# Replacements in a nanobody directed at a HEPN domain-containing protein

Target, a HEPN domain-containing protein from the Patescibacteria group: MPYKDKSADWLFFAESDLKTAKAAFKEKIYHIVCFHCHQTMEKSFKAVLARHQRQIPKIHFLAVLFASIVPLEKPKLPEEEVLFMDRFYFPTRYPDTLPGSLPEGLPDKADAAKALEIAEKTLALIKNLLAKKKL

Starting nanobody (the binder), numbered sequentially along its chain: EVQLVESGGGLVQPGGSLRLSCTTSTSSFRIVATGWYRQAPGKQRELVASIIAGRLKNYADSMKGRFTISRDNARNTVFLEMNNLTTEDTAVYYCNAYLVTPGGDLLEYWGQGTQVTVSS

Predicted complex (target, then binder):
Amino acid sequence: MPYKDKSADWLFFAESDLKTAKAAFKEKIYHIVCFHCHQTMEKSFKAVLARHQRQIPKIHFLAVLFASIVPLEKPKLPEEEVLFMDRFYFPTRYPDTLPGSLPEGLPDKADAAKALEIAEKTLALIKNLLAKKKL
Amino acid sequence: EVQLVESGGGLVQPGGSLRLSCTTSTSSFRIVATGWYRQAPGKQRELVASIIAGRLKNYADSMKGRFTISRDNARNTVFLEMNNLTTEDTAVYYCNAYLVTPGGDLLEYWGQGTQVTVSS
Repeated sequence: MPYKDKSADWLFFAESDLKTAKAAFKEKIYHIVCFHCHQTMEKSFKAVLARHQRQIPKIHFLAVLFASIVPLEKPKLPEEEVLFMDRFYFPTRYPDTLPGSLPEGLPDKADAAKALEIAEKTLALIKNLLAKKKL
Repeated sequence: EVQLVESGGGLVQPGGSLRLSCTTSTSSFRIVATGWYRQAPGKQRELVASIIAGRLKNYADSMKGRFTISRDNARNTVFLEMNNLTTEDTAVYYCNAYLVTPGGDLLEYWGQGTQVTVSS
């Protein structure tokens, strides 16, 4: 089986990230919540690219991924929410930058709650869009 | 066709300042993110600063407070203002851009790099 539509795999991992974020929220580890919410959106967007047989870029900028999927599926997701989530992934070569951190410090409960809302909405939206492509 | 044209590198003394610019040419592709990376001899290329969707600015921790990224939207030009330079800032500086075609293809472009040398 040389090529399989890998969108289901991306969605599976996106769901795993969302479950991890929810568990972290219960444990009040808000930077981990935000990081996994970012990963939920990233993998949701990559699932769209995979469904459309696009090369999956090795990037973590959600706004870039979002711009590439808008012409394909036109998801009803505000750019402001994408940019909000983009704040939680910062490439680092230094050990003092934590996943899900902000330049000004760690996210709080309000940040994490908003991140969860956006991530859950995004995954549900993308799953629905991709479920309609068949037959 | 897309071209990234860098300028502003050179030799500067410690404590000095330099302004890099990078102009991205395109008539049909949407520029979604631009930024600056640097590579010192024997090191991996590292992010210096980026600007996403013309709005969200990111800086590597070591450049924070000394470097400022900005964009002239009318000219598709991104700038890096570098202040209080030290010898550790000596590197080739590359501009980078992510673009999306009308059909949704993601493209990444790099400039040729500009040398910044900080020495007495």

All structures and changes in binding described here were predicted by computation, and none was measured.

1. The first design changed R to M at position 55, in the binder's CDR2, where arginine formed a salt bridge with target E79 and lay against L83. The replacement was predicted to weaken binding, and the starting design was retained. Methionine kept the L83 contact but could not pair with E79, which may explain the loss.

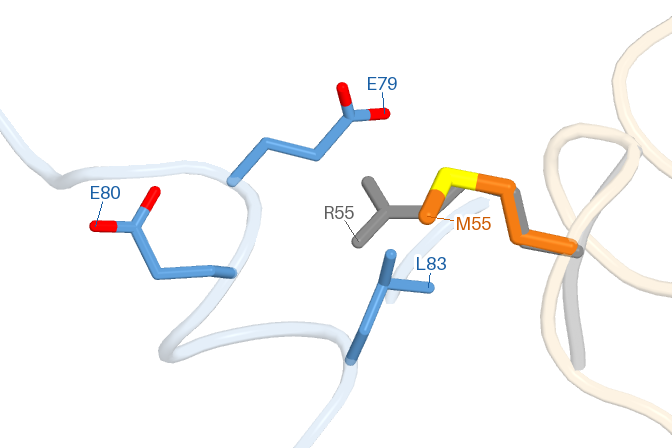
R to M at binder position 55 near target E79, E80 and L83, with the old side chain gray, the new one orange and target residues blue. Only one of the repeated predictions is pictured each time, with dashes for its possible hydrogen bonds; the text goes by what most predictions agree on, which may be fewer bonds.

2. Two CDR3 replacements were combined: D to I at position 105 and L to Y at position 107. D105 formed a salt bridge with target R54, while L107 had no stable contact. The variant looked like a better binder in the model and became the best design so far. I105 packed against target R54, and Y107 made no lasting contact. Binder R55 gained a salt bridge with E80, while binder V100 lost S68. Nonpolar contact with the arginine's long side chain may have substituted for the charge pair, but neither replacement could be credited alone.

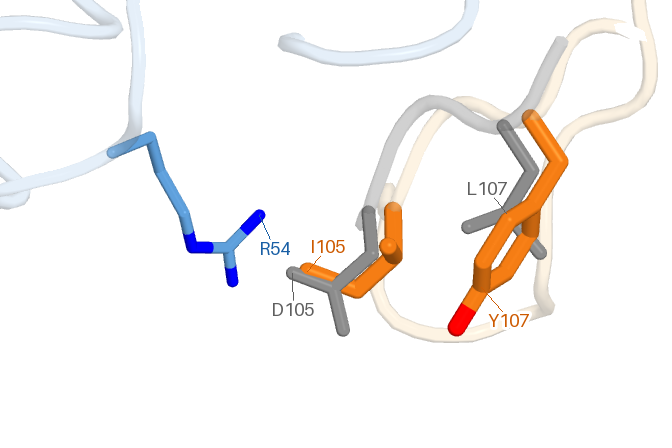
D to I at position 105 and L to Y at position 107, with target R54.

3. In CDR2, G to D at position 54 accompanied R to S at position 55. The glycine had no persistent contact, and the arginine was paired with target E80. Together they left predicted binding essentially as it was and were not adopted. D54 found no partner, S55 only grazed target L83, and binder framework residue K64 gained a hydrogen bond to the backbone of target P103. The salt bridge at position 55 thus appeared dispensable here, although other changes may have offset its loss.

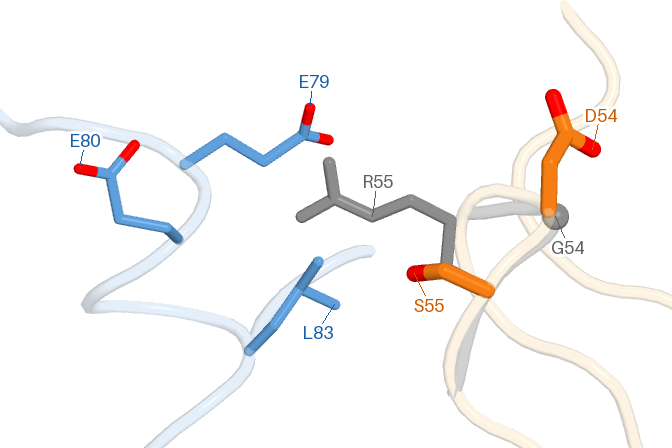
G to D at position 54 and R to S at position 55, with target E79, E80 and L83.

4. I to Y at position 52 replaced a CDR2 side chain that rested on target F61. This greatly weakened predicted binding, and isoleucine was kept. Y52 only brushed target A63 and V64, while binder Y98 lost F61 and binder I105 lost R54. The larger ring probably did not fit and disturbed the wider interface.

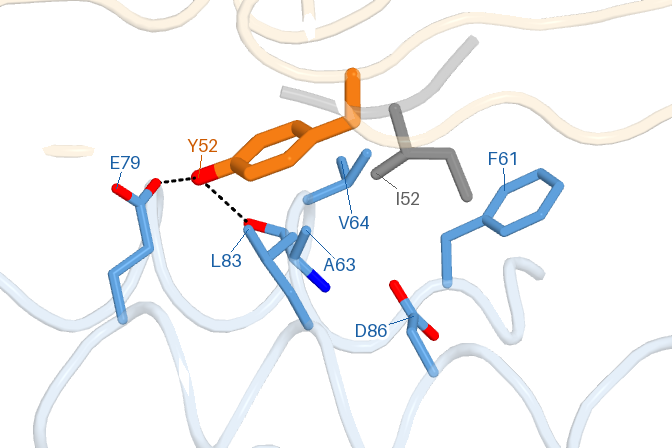
I to Y at position 52, with target residues including F61, A63 and V64.

5. L to F at position 56 altered the CDR2 residue lying against target D86 and R87. The variant was modelled as a worse binder than the best design so far and was dropped. F56 retained only R87, and contacts were also lost between binder N58 and target F90 and between binder I105 and target R54. A flat, rigid ring may have matched this surface less well than leucine.

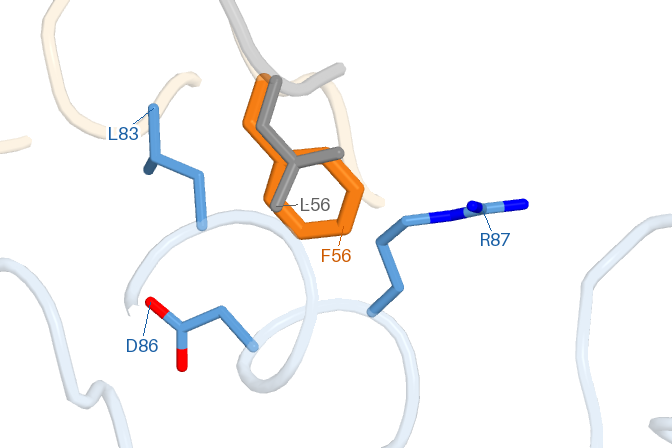
L to F at position 56, with target L83, D86 and R87.

6. P to A at position 102 was combined with G to L at position 104, both in CDR3. The proline lightly touched target P71, and the glycine skimmed R54, S68 and P71. The pair sharply reduced predicted binding and was discarded. No reliable binding arrangement emerged, so new contacts could not be assigned. Proline restricts a backbone and glycine permits unusual turns, so either replacement could have reshaped the loop.

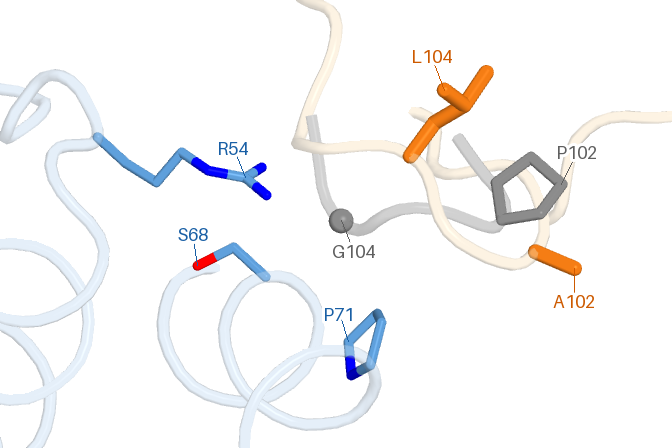
P to A at position 102 and G to L at position 104, with target R54, S68 and P71.

7. Adjacent CDR3 glycines were replaced: G to S at position 103 and G to Q at position 104. G103 made a backbone hydrogen bond to target R54, and G104 lightly touched R54, S68 and P71. The replacements were predicted to weaken binding greatly and were not kept. S103 had no stable contact, while Q104 rested on P71. Binder V32 and L106 gained target A63 and S68, respectively, but binder N58, V100 and I105 lost F90, A67 and R54. The turn beside R54 may have required one or both glycines.

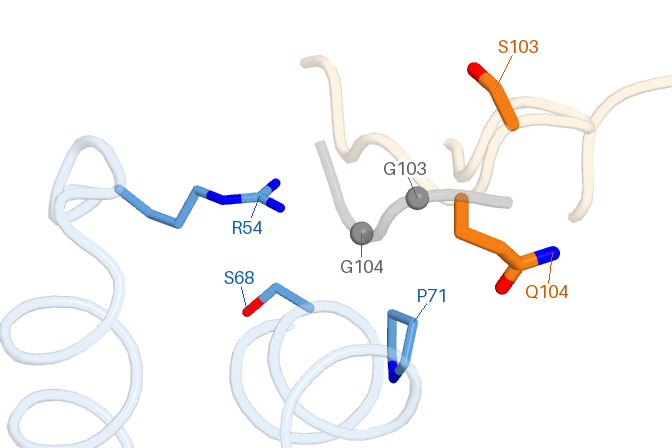
G to S at position 103 and G to Q at position 104, with target R54, S68 and P71.

8. L to I at position 106 changed the shape of a CDR3 side chain in contact with target P57 and V64. The variant looked like a better binder in the prediction and became the best design so far. I106 kept both contacts and added I59 and S68, while binder V32 shifted from target A67 to A63. Branching closer to the backbone apparently suited this largely hydrophobic patch.

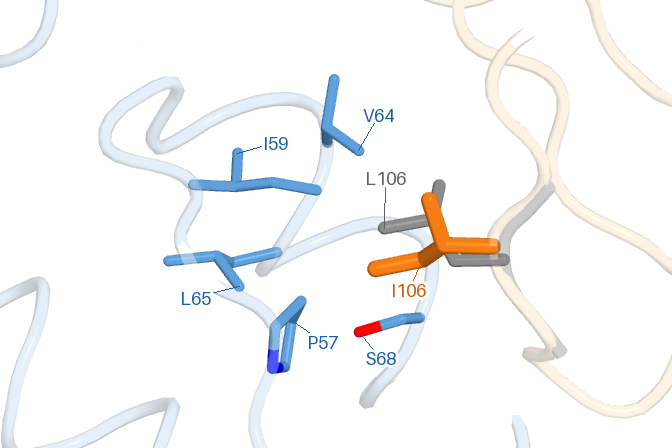
L to I at position 106, with target P57, I59, V64, L65 and S68.

9. N to F at position 58 in CDR2 was paired with V to W at position 100 in CDR3. N58 just reached target F90, and V100 lay against A67. The combination severely reduced predicted binding and was set aside. The model could not place the binder with confidence. Either aromatic ring might have crowded the interface, but their effects were not separated.

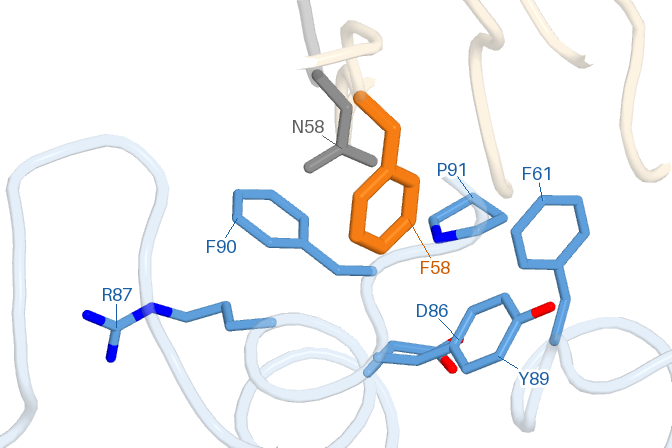
N to F at position 58, with target residues including D86, Y89 and F90.

10. N to D at position 58 introduced a negative charge where asparagine made marginal contact with target F90. Predicted binding was about unchanged, and the replacement was not carried forward. D58 lay against target R93 and formed a salt bridge with it. The cost of stripping water from the two charges may have cancelled the benefit.

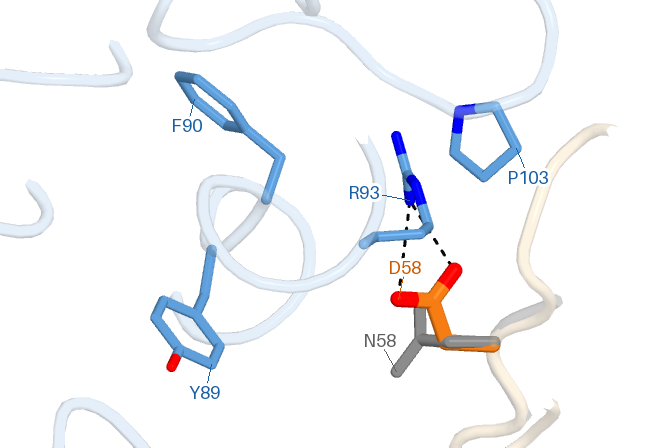
N to D at position 58, with target Y89, F90, R93 and P103.

11. P to S at position 102 removed the CDR3 proline that grazed target P71. The modelled variant looked like neither a better nor a worse binder, and proline was retained. S102 touched P71 just as lightly. This tolerance suggested, without establishing it, that the loss in design 6 arose mainly at position 104.

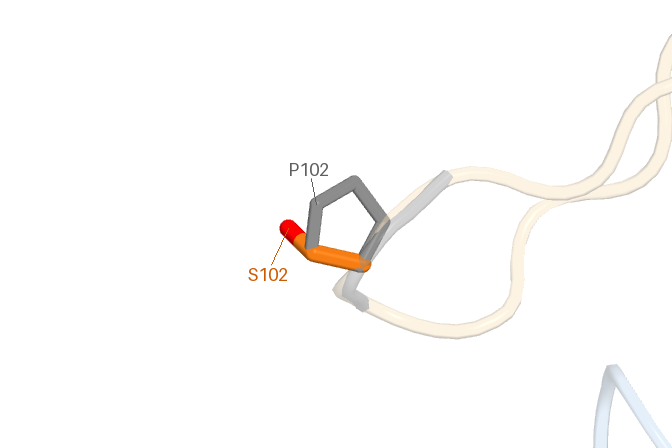
P to S at position 102, with no target residue near enough to be drawn.

12. V to L at position 32 lengthened a CDR1 side chain that sat against target A63 and V64. This reduced predicted binding, so valine stayed. L32 kept V64 but exchanged A63 for A67. The shorter side chain may have fitted the target helix more closely, although the contacts alone did not explain the difference.

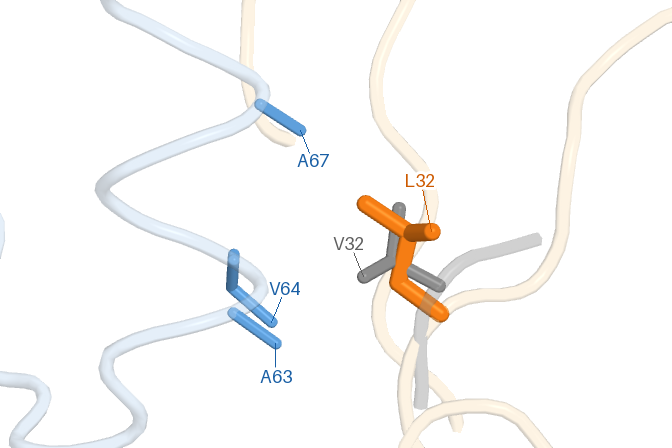
V to L at position 32, with target A63, V64 and A67.

13. Y to L at position 59 in CDR2 accompanied G to W at position 104 in CDR3. Y59 made slight contact with target F90, as did G104 with R54, S68 and P71. The replacements greatly weakened predicted binding and were dropped. No dependable complex was obtained. Tryptophan may have been incompatible with the glycine turn, though a contribution from position 59 could not be excluded.

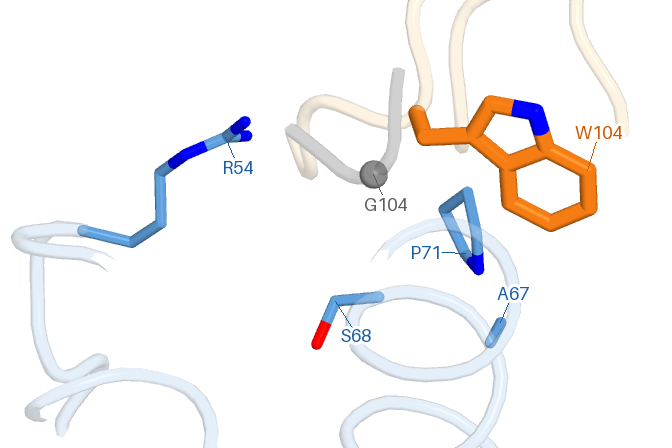
G to W at position 104, with target R54, A67, S68 and P71.

14. A to Y at position 33 enlarged a CDR1 residue that scarcely reached target V64. The variant was predicted to be a better binder and became the best design so far. Y33 packed against target F61, which binder I52 no longer touched, and binder R55 regained L83. The tyrosine probably filled space that alanine had left empty and gave F61 an aromatic partner.

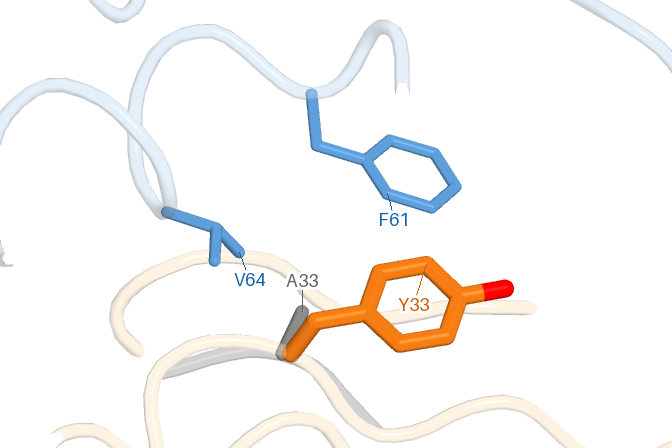
A to Y at position 33, with target F61 and V64.

15. In CDR3, Y to M at position 98 was combined with G to E at position 104. Y98 covered target I59, F61 and V64, and the G104 backbone was hydrogen-bonded to R54. The pair markedly reduced predicted binding and was not adopted. The binder's placement was too uncertain to define contacts. Loss of the aromatic ring, distortion of the turn or both could have been responsible.

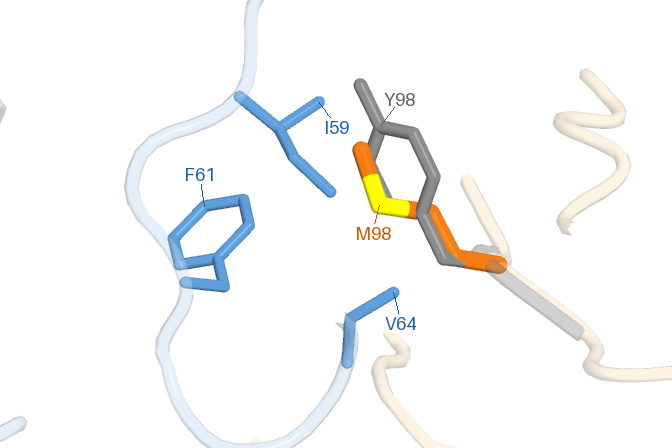
Y to M at position 98, laid onto the earlier design's pose, with target I59, F61 and V64.

16. N to K at position 58 added a positive charge where asparagine now rested on target F90. This left predicted binding much as it was, and asparagine was kept. K58 maintained the F90 contact and hydrogen-bonded to the backbone of target D86 and Y89. As with aspartate, the added polar contacts may only have replaced interactions with water.

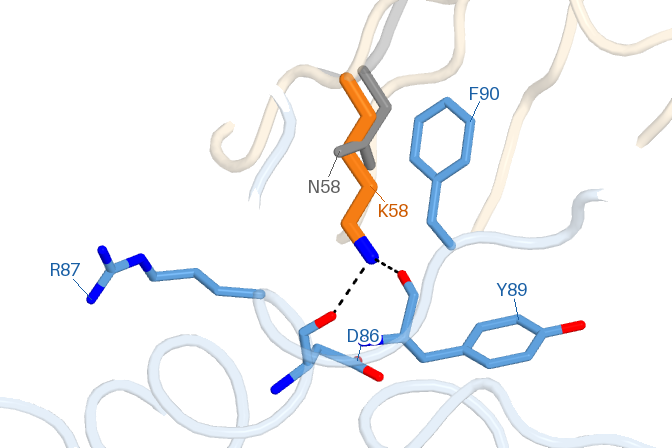
N to K at position 58, with target D86, R87, Y89 and F90.

Design 14 was the best overall, with a confidently modelled interface and far better predicted binding than the start. It carried A to Y at position 33, D to I at position 105, L to I at position 106 and L to Y at position 107.

Final sequence: EVQLVESGGGLVQPGGSLRLSCTTSTSSFRIVYTGWYRQAPGKQRELVASIIAGRLKNYADSMKGRFTISRDNARNTVFLEMNNLTTEDTAVYYCNAYLVTPGGIIYEYWGQGTQVTVSS

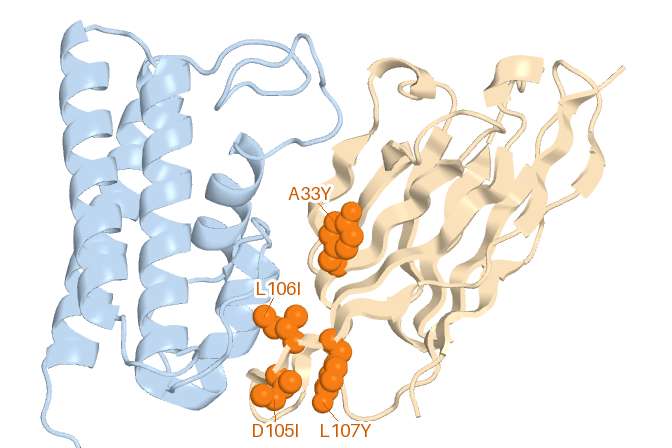
The final complex, with the target pale blue, the binder pale orange and side chains differing from the start as orange spheres.

Against this target, the predictions favored close hydrophobic coverage of the patch from P57 to S68. The preferred binder had aromatic Y33 and Y98 against target F61, compact valines at positions 32 and 100 along the helix, and isoleucine at position 106. Target R54 was held by the backbones of binder G103 and G104 and by I105, a replacement tested only with Y107. On the other side, binder R30 and R55 paired with target E79, A53 and R55 lay against L83, and L56 covered D86 and R87. Binder N58 and framework L47 met the target loop from F90 to T92.

The predictions disfavored larger side chains at binder positions 32, 52 and 56, and methionine at position 55. Every design that replaced G104 fared far worse, although each also carried a second replacement. Adding either charge at position 58 or serine at position 102 offered no predicted advantage.